# Tuning a minibinder against a winged helix-turn-helix regulator

The target is a bacterial winged helix-turn-helix transcriptional regulator: MLDEQEINRLAETFKVLGDPTRIKILSALATEELCVCDLAAALELSVSAVSHQLRVLKGARLVKYRREGKNIFYSLDDEHVISLFRLALEHVRHN

The starting design is a helical minibinder of 85 residues: SGEFLRIAVQATSILQAYGAKLDDRKFERLMDAFEVLAHTIERFKDQLAAIAGSGEYESRRRAYLKILQQRLADFEAFAKDLVAQ

Folding the sequences together gives this model.
């Protein structure tokens, strides 16, 4: 049985994932590290829209960033995030 | 439309240029401020979209741009202050 804190954290994680724009970002990051500008170009979104969504994803521990000189690269926080996405996608396609 | 994008691009340039001079702890503070600004830009764009076609659109747009220009200046001043520490 999950404790109350685990229930709340899991519910928040699914709530954050329940957004098409955030799914597109996670999908792009599942294949490679990307900066905000590259994400914006790939998704045809503004830099500010991508930055806002990355803040939400980072707060939920779904993405992280690292620095390399001037550059800031985003990636999925861990392997569990990619596995969750791919399993959900398999489920949606199964009919 | 182009002016909101220009502000976002300028904020990104400031983050990259000044951020390169900061340790990780100070950079995190600058990144947090950048993300707040990015959120404000998006909120203003959403609020303008909700009143598209109204007689208040252009006056509201000008007011929002004035606020964002000040917030961009404040953001750069903050970045400079972090570097000077």
């Amino acid at each position: 049985m999950l404790d109350e804190q685990e229930i709340n954290r899991l519910a928040e994680t699914f709530k954050v994932l329940g957004d098409p724009t955030r799914i597109k970002i996670l999908s792009a990051l599942a294949t490679e590290e990307l900066c905000v500008c590259d994400l914006a170009a790939a998704l045809e979104l503004s830099v500010s829209a991508v930055s806002h969504q990355l803040r939400v994803l980072k707060g939920a521990r779904l993405v992280k960033y690292r620095r390399e000189g001037k550059n800031i690269f985003y990636s999925l926080d861990d392997e569990h995030v990619i596995s969750l996405f791919r399993l959900a996608l398999e489920h949606v396609r199964h009919n | 439309s182009g002016e909101f994008l220009r502000i976002a691009v300028q904020a990104t340039s400031i983050l990259q240029a000044y951020g390169a001079k900061l340790d990780d702890r100070k950079f995190e503070r600058l990144m947090d401020a950048f993300e707040v600004l990015a959120h404000t830009i998006e909120r203003f764009k959403d609020q303008l979209a909700a009143i598209a076609g109204s007689g208040e659109y252009e006056s509201r747009r000008r007011a929002y741009l004035k606020i964002l220009q000040q917030r961009l200046a404040d953001f750069e001043a903050f970045a400079k202050d972090l570097v000077a520490q």

The site on the target has a helical part, including Val36, Cys37, Val47, Ser48, Ser51, His52, Arg55 and Lys58, and a stretch of strands and loop bearing Tyr65, Arg67, Lys70 and Ile72. The binder meets it mainly with its first two helices.

All structures and outcomes here are computational predictions about the interface, not measurements. Each candidate is made from the best design so far, the incumbent, and compared with it.

1. The first candidate changes His39 to Asp in binder helix 2, where the histidine rests against target His52 and hydrogen-bonds to it. Is this an improvement or a regression in predicted binding? A large improvement, and it becomes the incumbent. Asp39 keeps the hydrogen bond and also meets target Arg55, forming a salt bridge. The likely advantage is that one carboxylate satisfies both neighbours.

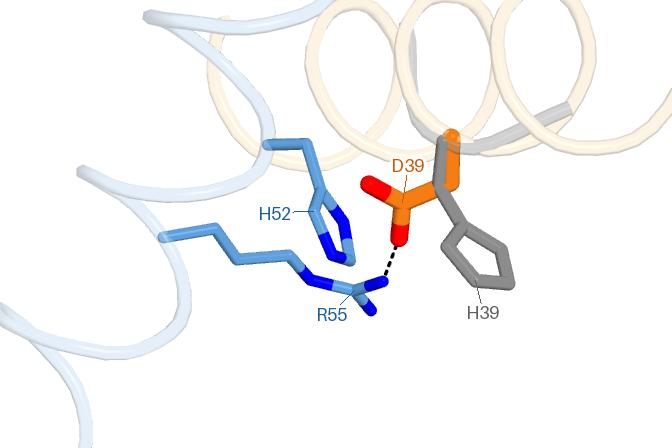
His39 to Asp, with the old side chain in gray, the new one in orange, and target His52 and Arg55 in blue. Each close-up shows one of several predicted models, with close polar atoms joined by dashes; the text follows the consensus of the predictions, so the two can differ.

2. In helix 1, binder Thr12 only grazes target Cys37 and Val47. How does mutating Thr12 to Leu alter recognition of the target? Predicted recognition improves greatly, and the mutation is kept. Leu12 settles against target Val36 and Val47, while binder Ala8 gains contact with target Val47 and Ser48. A longer, nonpolar side chain probably covers the valines better than threonine can.

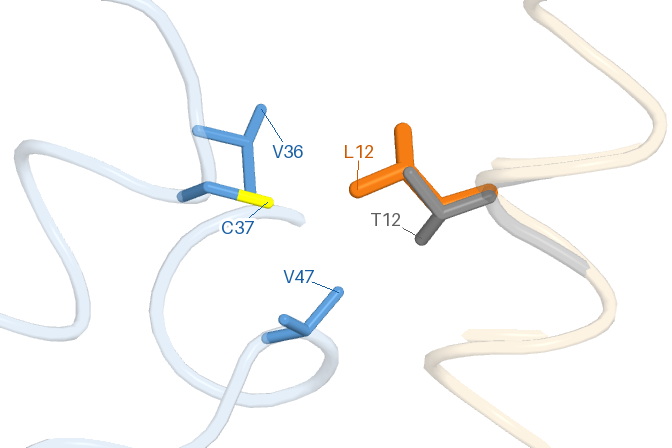
Thr12 to Leu, beside target Val36, Cys37 and Val47.

3. Binder Ala17, also in helix 1, has no lasting contact with the target. Does changing Ala17 to Asp compromise binding? No, it is predicted to match the incumbent, which stays. Asp17 forms a salt bridge with target Lys70, but pairing with a loop lysine may only just repay the cost of drawing both charges away from water.

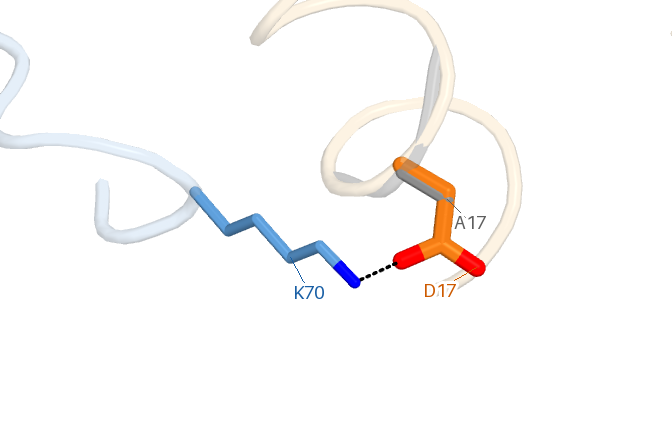
Ala17 to Asp, with target Lys70.

4. Binder Glu35, in helix 2, lies against target Arg55 and forms a salt bridge with Lys58. Is Glu35 to His an upgrade or a downgrade? A predicted downgrade. His35 touches target Ser51 and Arg55, and binder Glu28 gains a hydrogen bond to target Tyr65, but the bridge is gone. A mostly neutral ring seems a poor substitute for an acid beside two positive charges.

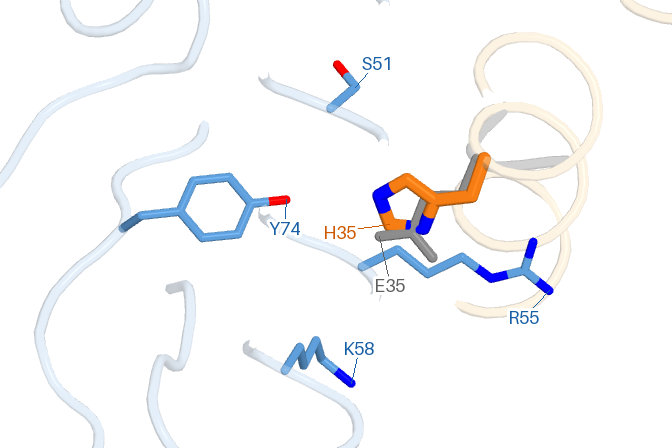
Glu35 to His, among target Ser51, Arg55, Lys58 and Tyr74.

5. Binder Met31, in helix 2, nestles against target Tyr65 and Ile72. Does Met31 to Phe represent an improvement? No, a large regression in modelled binding. Phe31 keeps both partners, and binder Glu35 gains a salt bridge to target Arg55. However, binder Ala8, Leu12 and Asp39 lose their packing against target Val47, Val36 and Arg55, respectively. The rigid ring may shift the binder where flexible methionine could adapt.

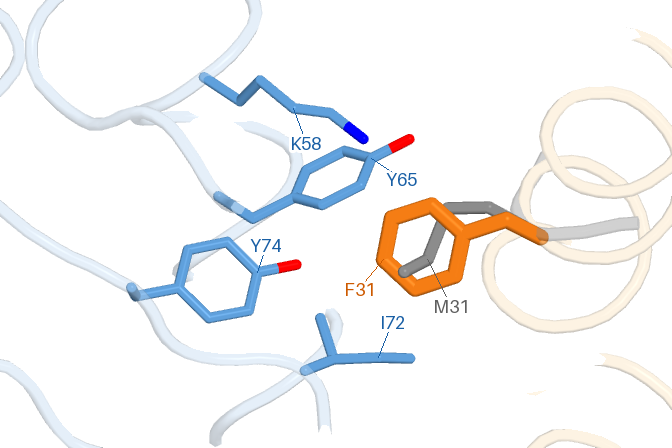
Met31 to Phe, with target Lys58, Tyr65, Ile72 and Tyr74.

6. Binder Asp81 sits in helix 3, away from the target. Is Asp81 to Glu a step forward or back? Neither; its predicted binding is on par, and the incumbent stands. Glu81 finds no partner on the target either, so the same charge on a longer arm presumably leaves the interface alone.

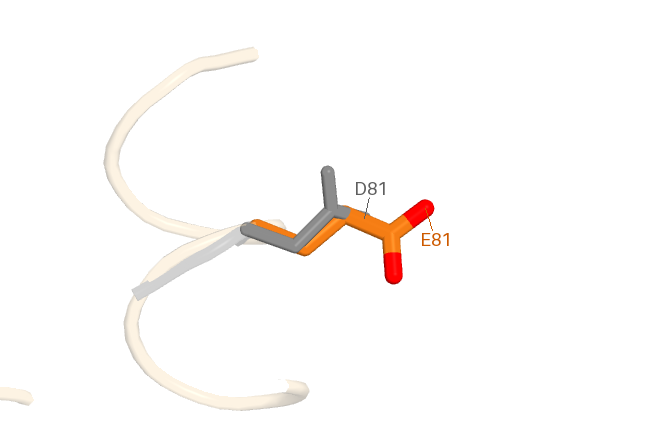
Asp81 to Glu, with no target residue near enough to draw.

7. From helix 2, binder Phe27 presses against target Tyr65, Arg67 and Ile72. What does Phe27 to Ile do to recognition? It worsens sharply in the prediction. The candidate cannot be placed reliably on the target, so there are no new contacts to interpret. Shorter, branched isoleucine probably cannot cover the strand surface as the broad ring does.

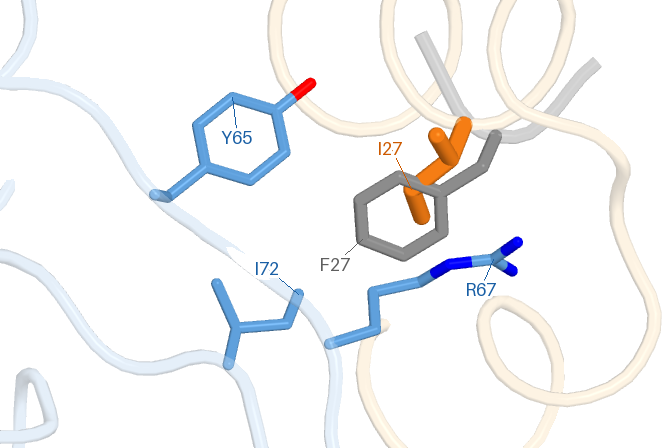
Phe27 to Ile, beside target Tyr65, Arg67 and Ile72.

8. Binder Phe34, further along helix 2, leans on target Ser51. Does Phe34 to Leu compromise binding? Yes, predicted binding suffers badly. Leu34 hardly reaches the serine, and binder Ala8 and Ala20 lose contact with target Val47 and Lys70, respectively, although binder Glu28 gains a hydrogen bond to target Tyr65. The ring's bulk may help seat helix 1 as well.

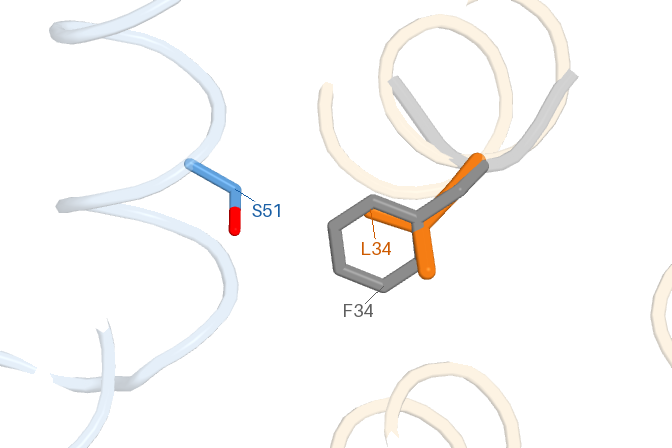
Phe34 to Leu, next to target Ser51.

9. Binder Gln16, in helix 1, lies alongside target Lys70. Is Gln16 to Lys an upgrade or a downgrade? Computationally it is a sideways move, and it is not kept. Lys16 holds the same contact despite the like charges, perhaps because two flexible chains can touch while their tips point apart.

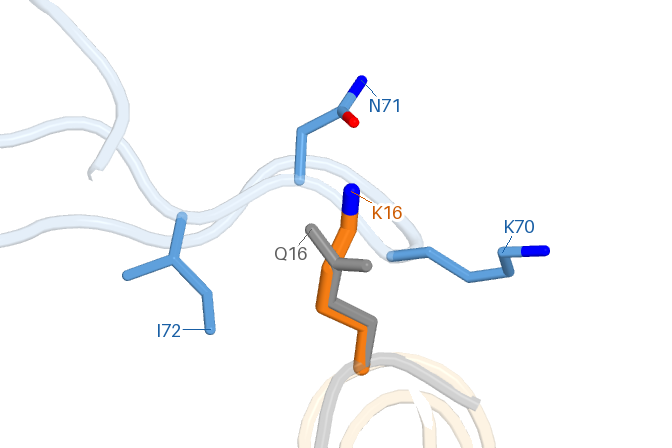
Gln16 to Lys, with target Lys70, Asn71 and Ile72.

10. This candidate changes binder Glu35 to Arg, replacing the helix 2 acid that touches target Arg55 and pairs with Lys58. Does it improve binding? No, the prediction is a severe regression. No dependable bound arrangement emerges. Repulsion is a plausible cause and fits the histidine result: removing the negative charge hurts, and reversing it hurts more.

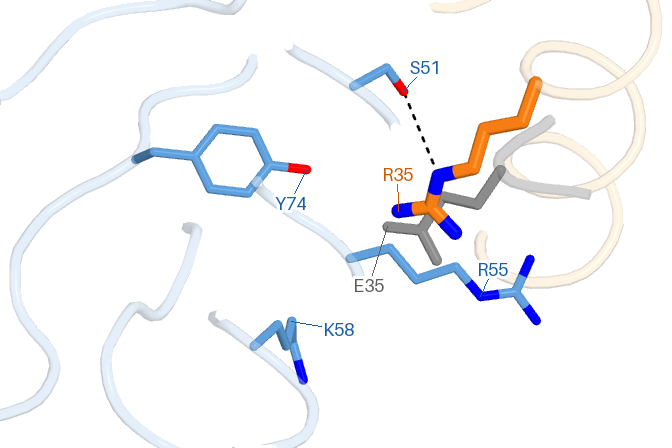
Glu35 to Arg, among target Ser51, Arg55, Lys58 and Tyr74.

11. Back in helix 1, mutating binder Gln16 to Trp replaces a neighbour of target Lys70. Is that an improvement or a regression? A large predicted regression. Trp16 contacts target Cys37 instead, binder Ala8 parts from target Val47 and Ser48, and binder Leu12 loses target Val36. Since slender lysine is tolerated here, the bulky ring probably pushes helix 1 out of place.

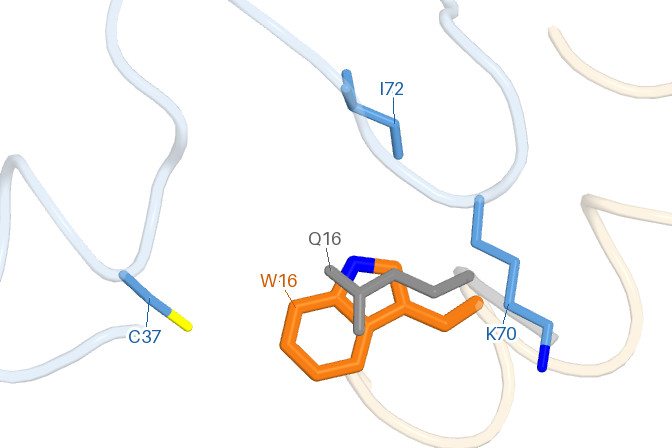
Gln16 to Trp, with target Cys37, Lys70 and Ile72.

12. Binder Arg29 belongs to helix 2 but does not consistently touch the target. How does Arg29 to Ile affect recognition? Modelled recognition is essentially unchanged, and the incumbent remains. Ile29 also stays out of the interface, which probably explains why so different a side chain matters so little.

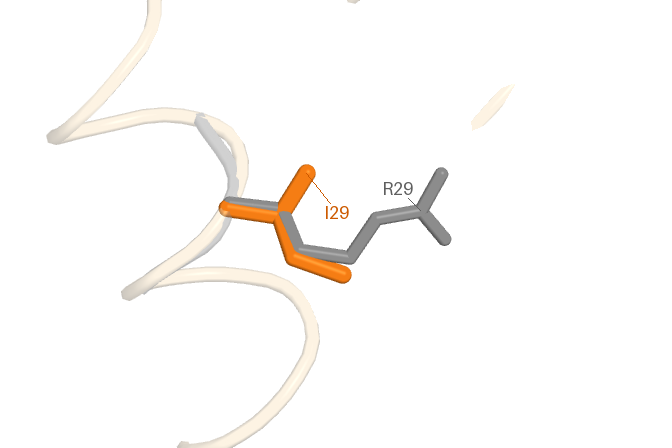
Arg29 to Ile, with no target residue close enough to show.

13. The binder's own Val36, in helix 2, just brushes target Arg55. Does Val36 to Asp compromise binding? No, predicted binding improves, and this candidate becomes the incumbent. Asp36 forms a salt bridge with Arg55, as binder Glu35 now does too. Binder Asp39 loses its packing against that arginine but keeps its bridge. Surrounding the positive charge with acids appears to outweigh the loss.

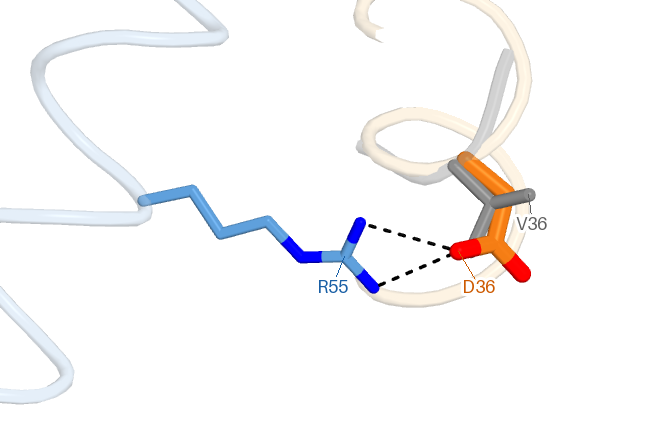
Binder Val36 to Asp, beside target Arg55.

14. Binder Asp39 hydrogen-bonds to target His52 and pairs with Arg55. Is Asp39 to Pro an upgrade or a downgrade? A steep predicted downgrade. Pro39 touches His52 but makes neither polar interaction, and binder Asp32 and Glu35 also lose their salt bridges to Arg55. Lacking a backbone amide hydrogen, proline may distort helix 2 as well as removing the charge.

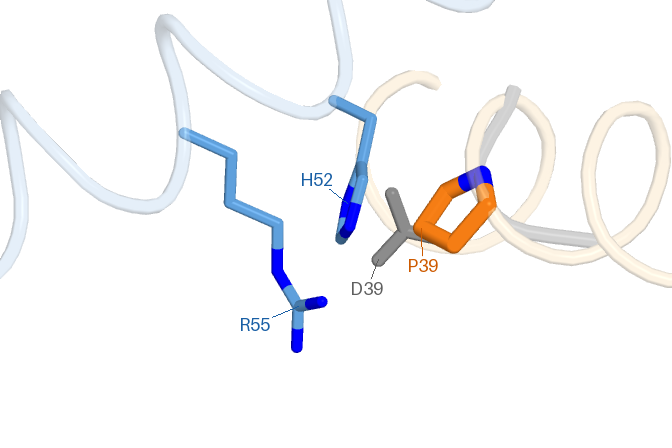
Asp39 to Pro, with target His52 and Arg55.

15. Binder Val9, in helix 1, makes only glancing contact with target Val47. Does Val9 to Phe bring an improvement? No; computed binding is neither better nor worse, so valine stays. Phe9 has no persistent target contact, suggesting that extra hydrophobic surface here has little to bury itself against.

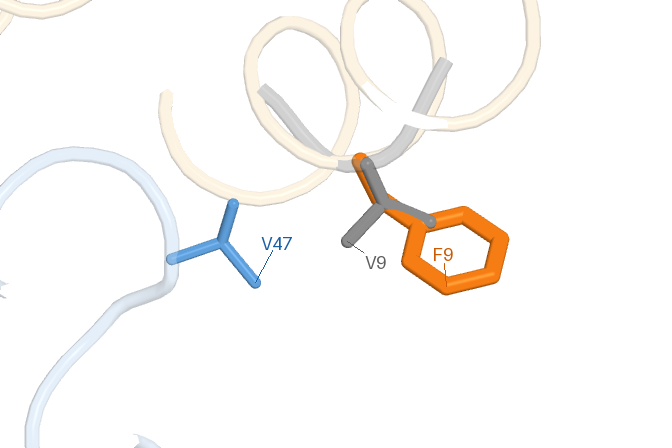
Val9 to Phe, with target Val47.

16. Gln16 to Lys returns, now on the incumbent carrying Asp36, where the binder's glutamine still rests against target Lys70. Is it an improvement or a regression in this setting? Neither; it is again predicted to perform on par and is not adopted. Lys16 preserves the contact, consistent with shape mattering more than charge at this helix 1 position.

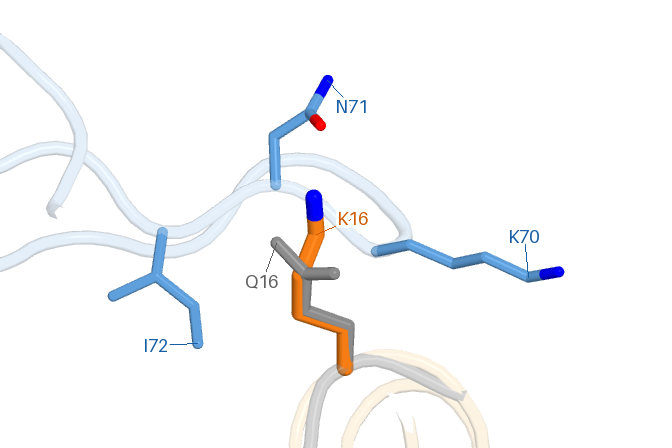
Gln16 to Lys, alongside target Lys70, Asn71 and Ile72.

The best design in the series combines His39 to Asp, Thr12 to Leu and Val36 to Asp, and is predicted to bind far better than the start, with a confidently modelled interface.

Its sequence is: SGEFLRIAVQALSILQAYGAKLDDRKFERLMDAFEDLADTIERFKDQLAAIAGSGEYESRRRAYLKILQQRLADFEAFAKDLVAQ

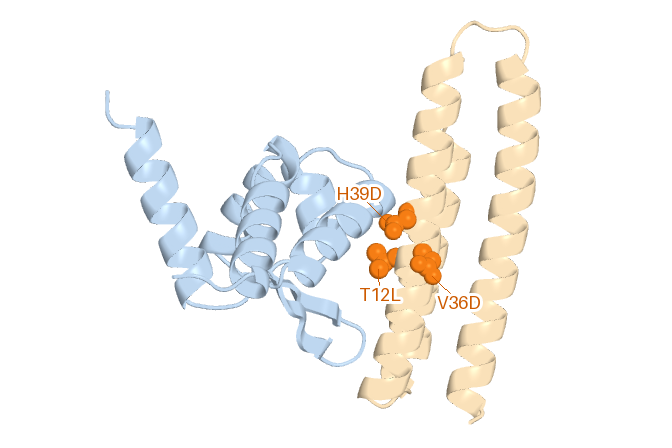
The final complex, with the target in pale blue, the binder in pale orange, and side chains that differ from the start as orange spheres.

So what does this target want from a binder? The predictions favor acids on helix 2, facing target His52, Arg55 and Lys58. Binder Glu35, Asp36 and Asp39 each outrank the alternatives tried, and Asp32 joins them around the arginine.

They also favor closely fitted hydrophobic side chains: leucine at binder position 12 for target Val36 and Val47, phenylalanine at 27 and flexible methionine at 31 for the strands, and phenylalanine at 34 over target Ser51. Position 16 suits a slim chain such as glutamine or lysine. In the model, binder Asp24 also pairs with target Arg67, and binder Glu42 and Lys45 hydrogen-bond to target Ser46, though no candidate tests these positions.

The predictions argue against removing or reversing the charge at binder position 35, proline at 39, smaller aliphatic residues at 27 or 34, and bulky rings at 16 or 31. The mutations tried at 9, 17, 29 and 81 make little predicted difference, even when one adds a salt bridge.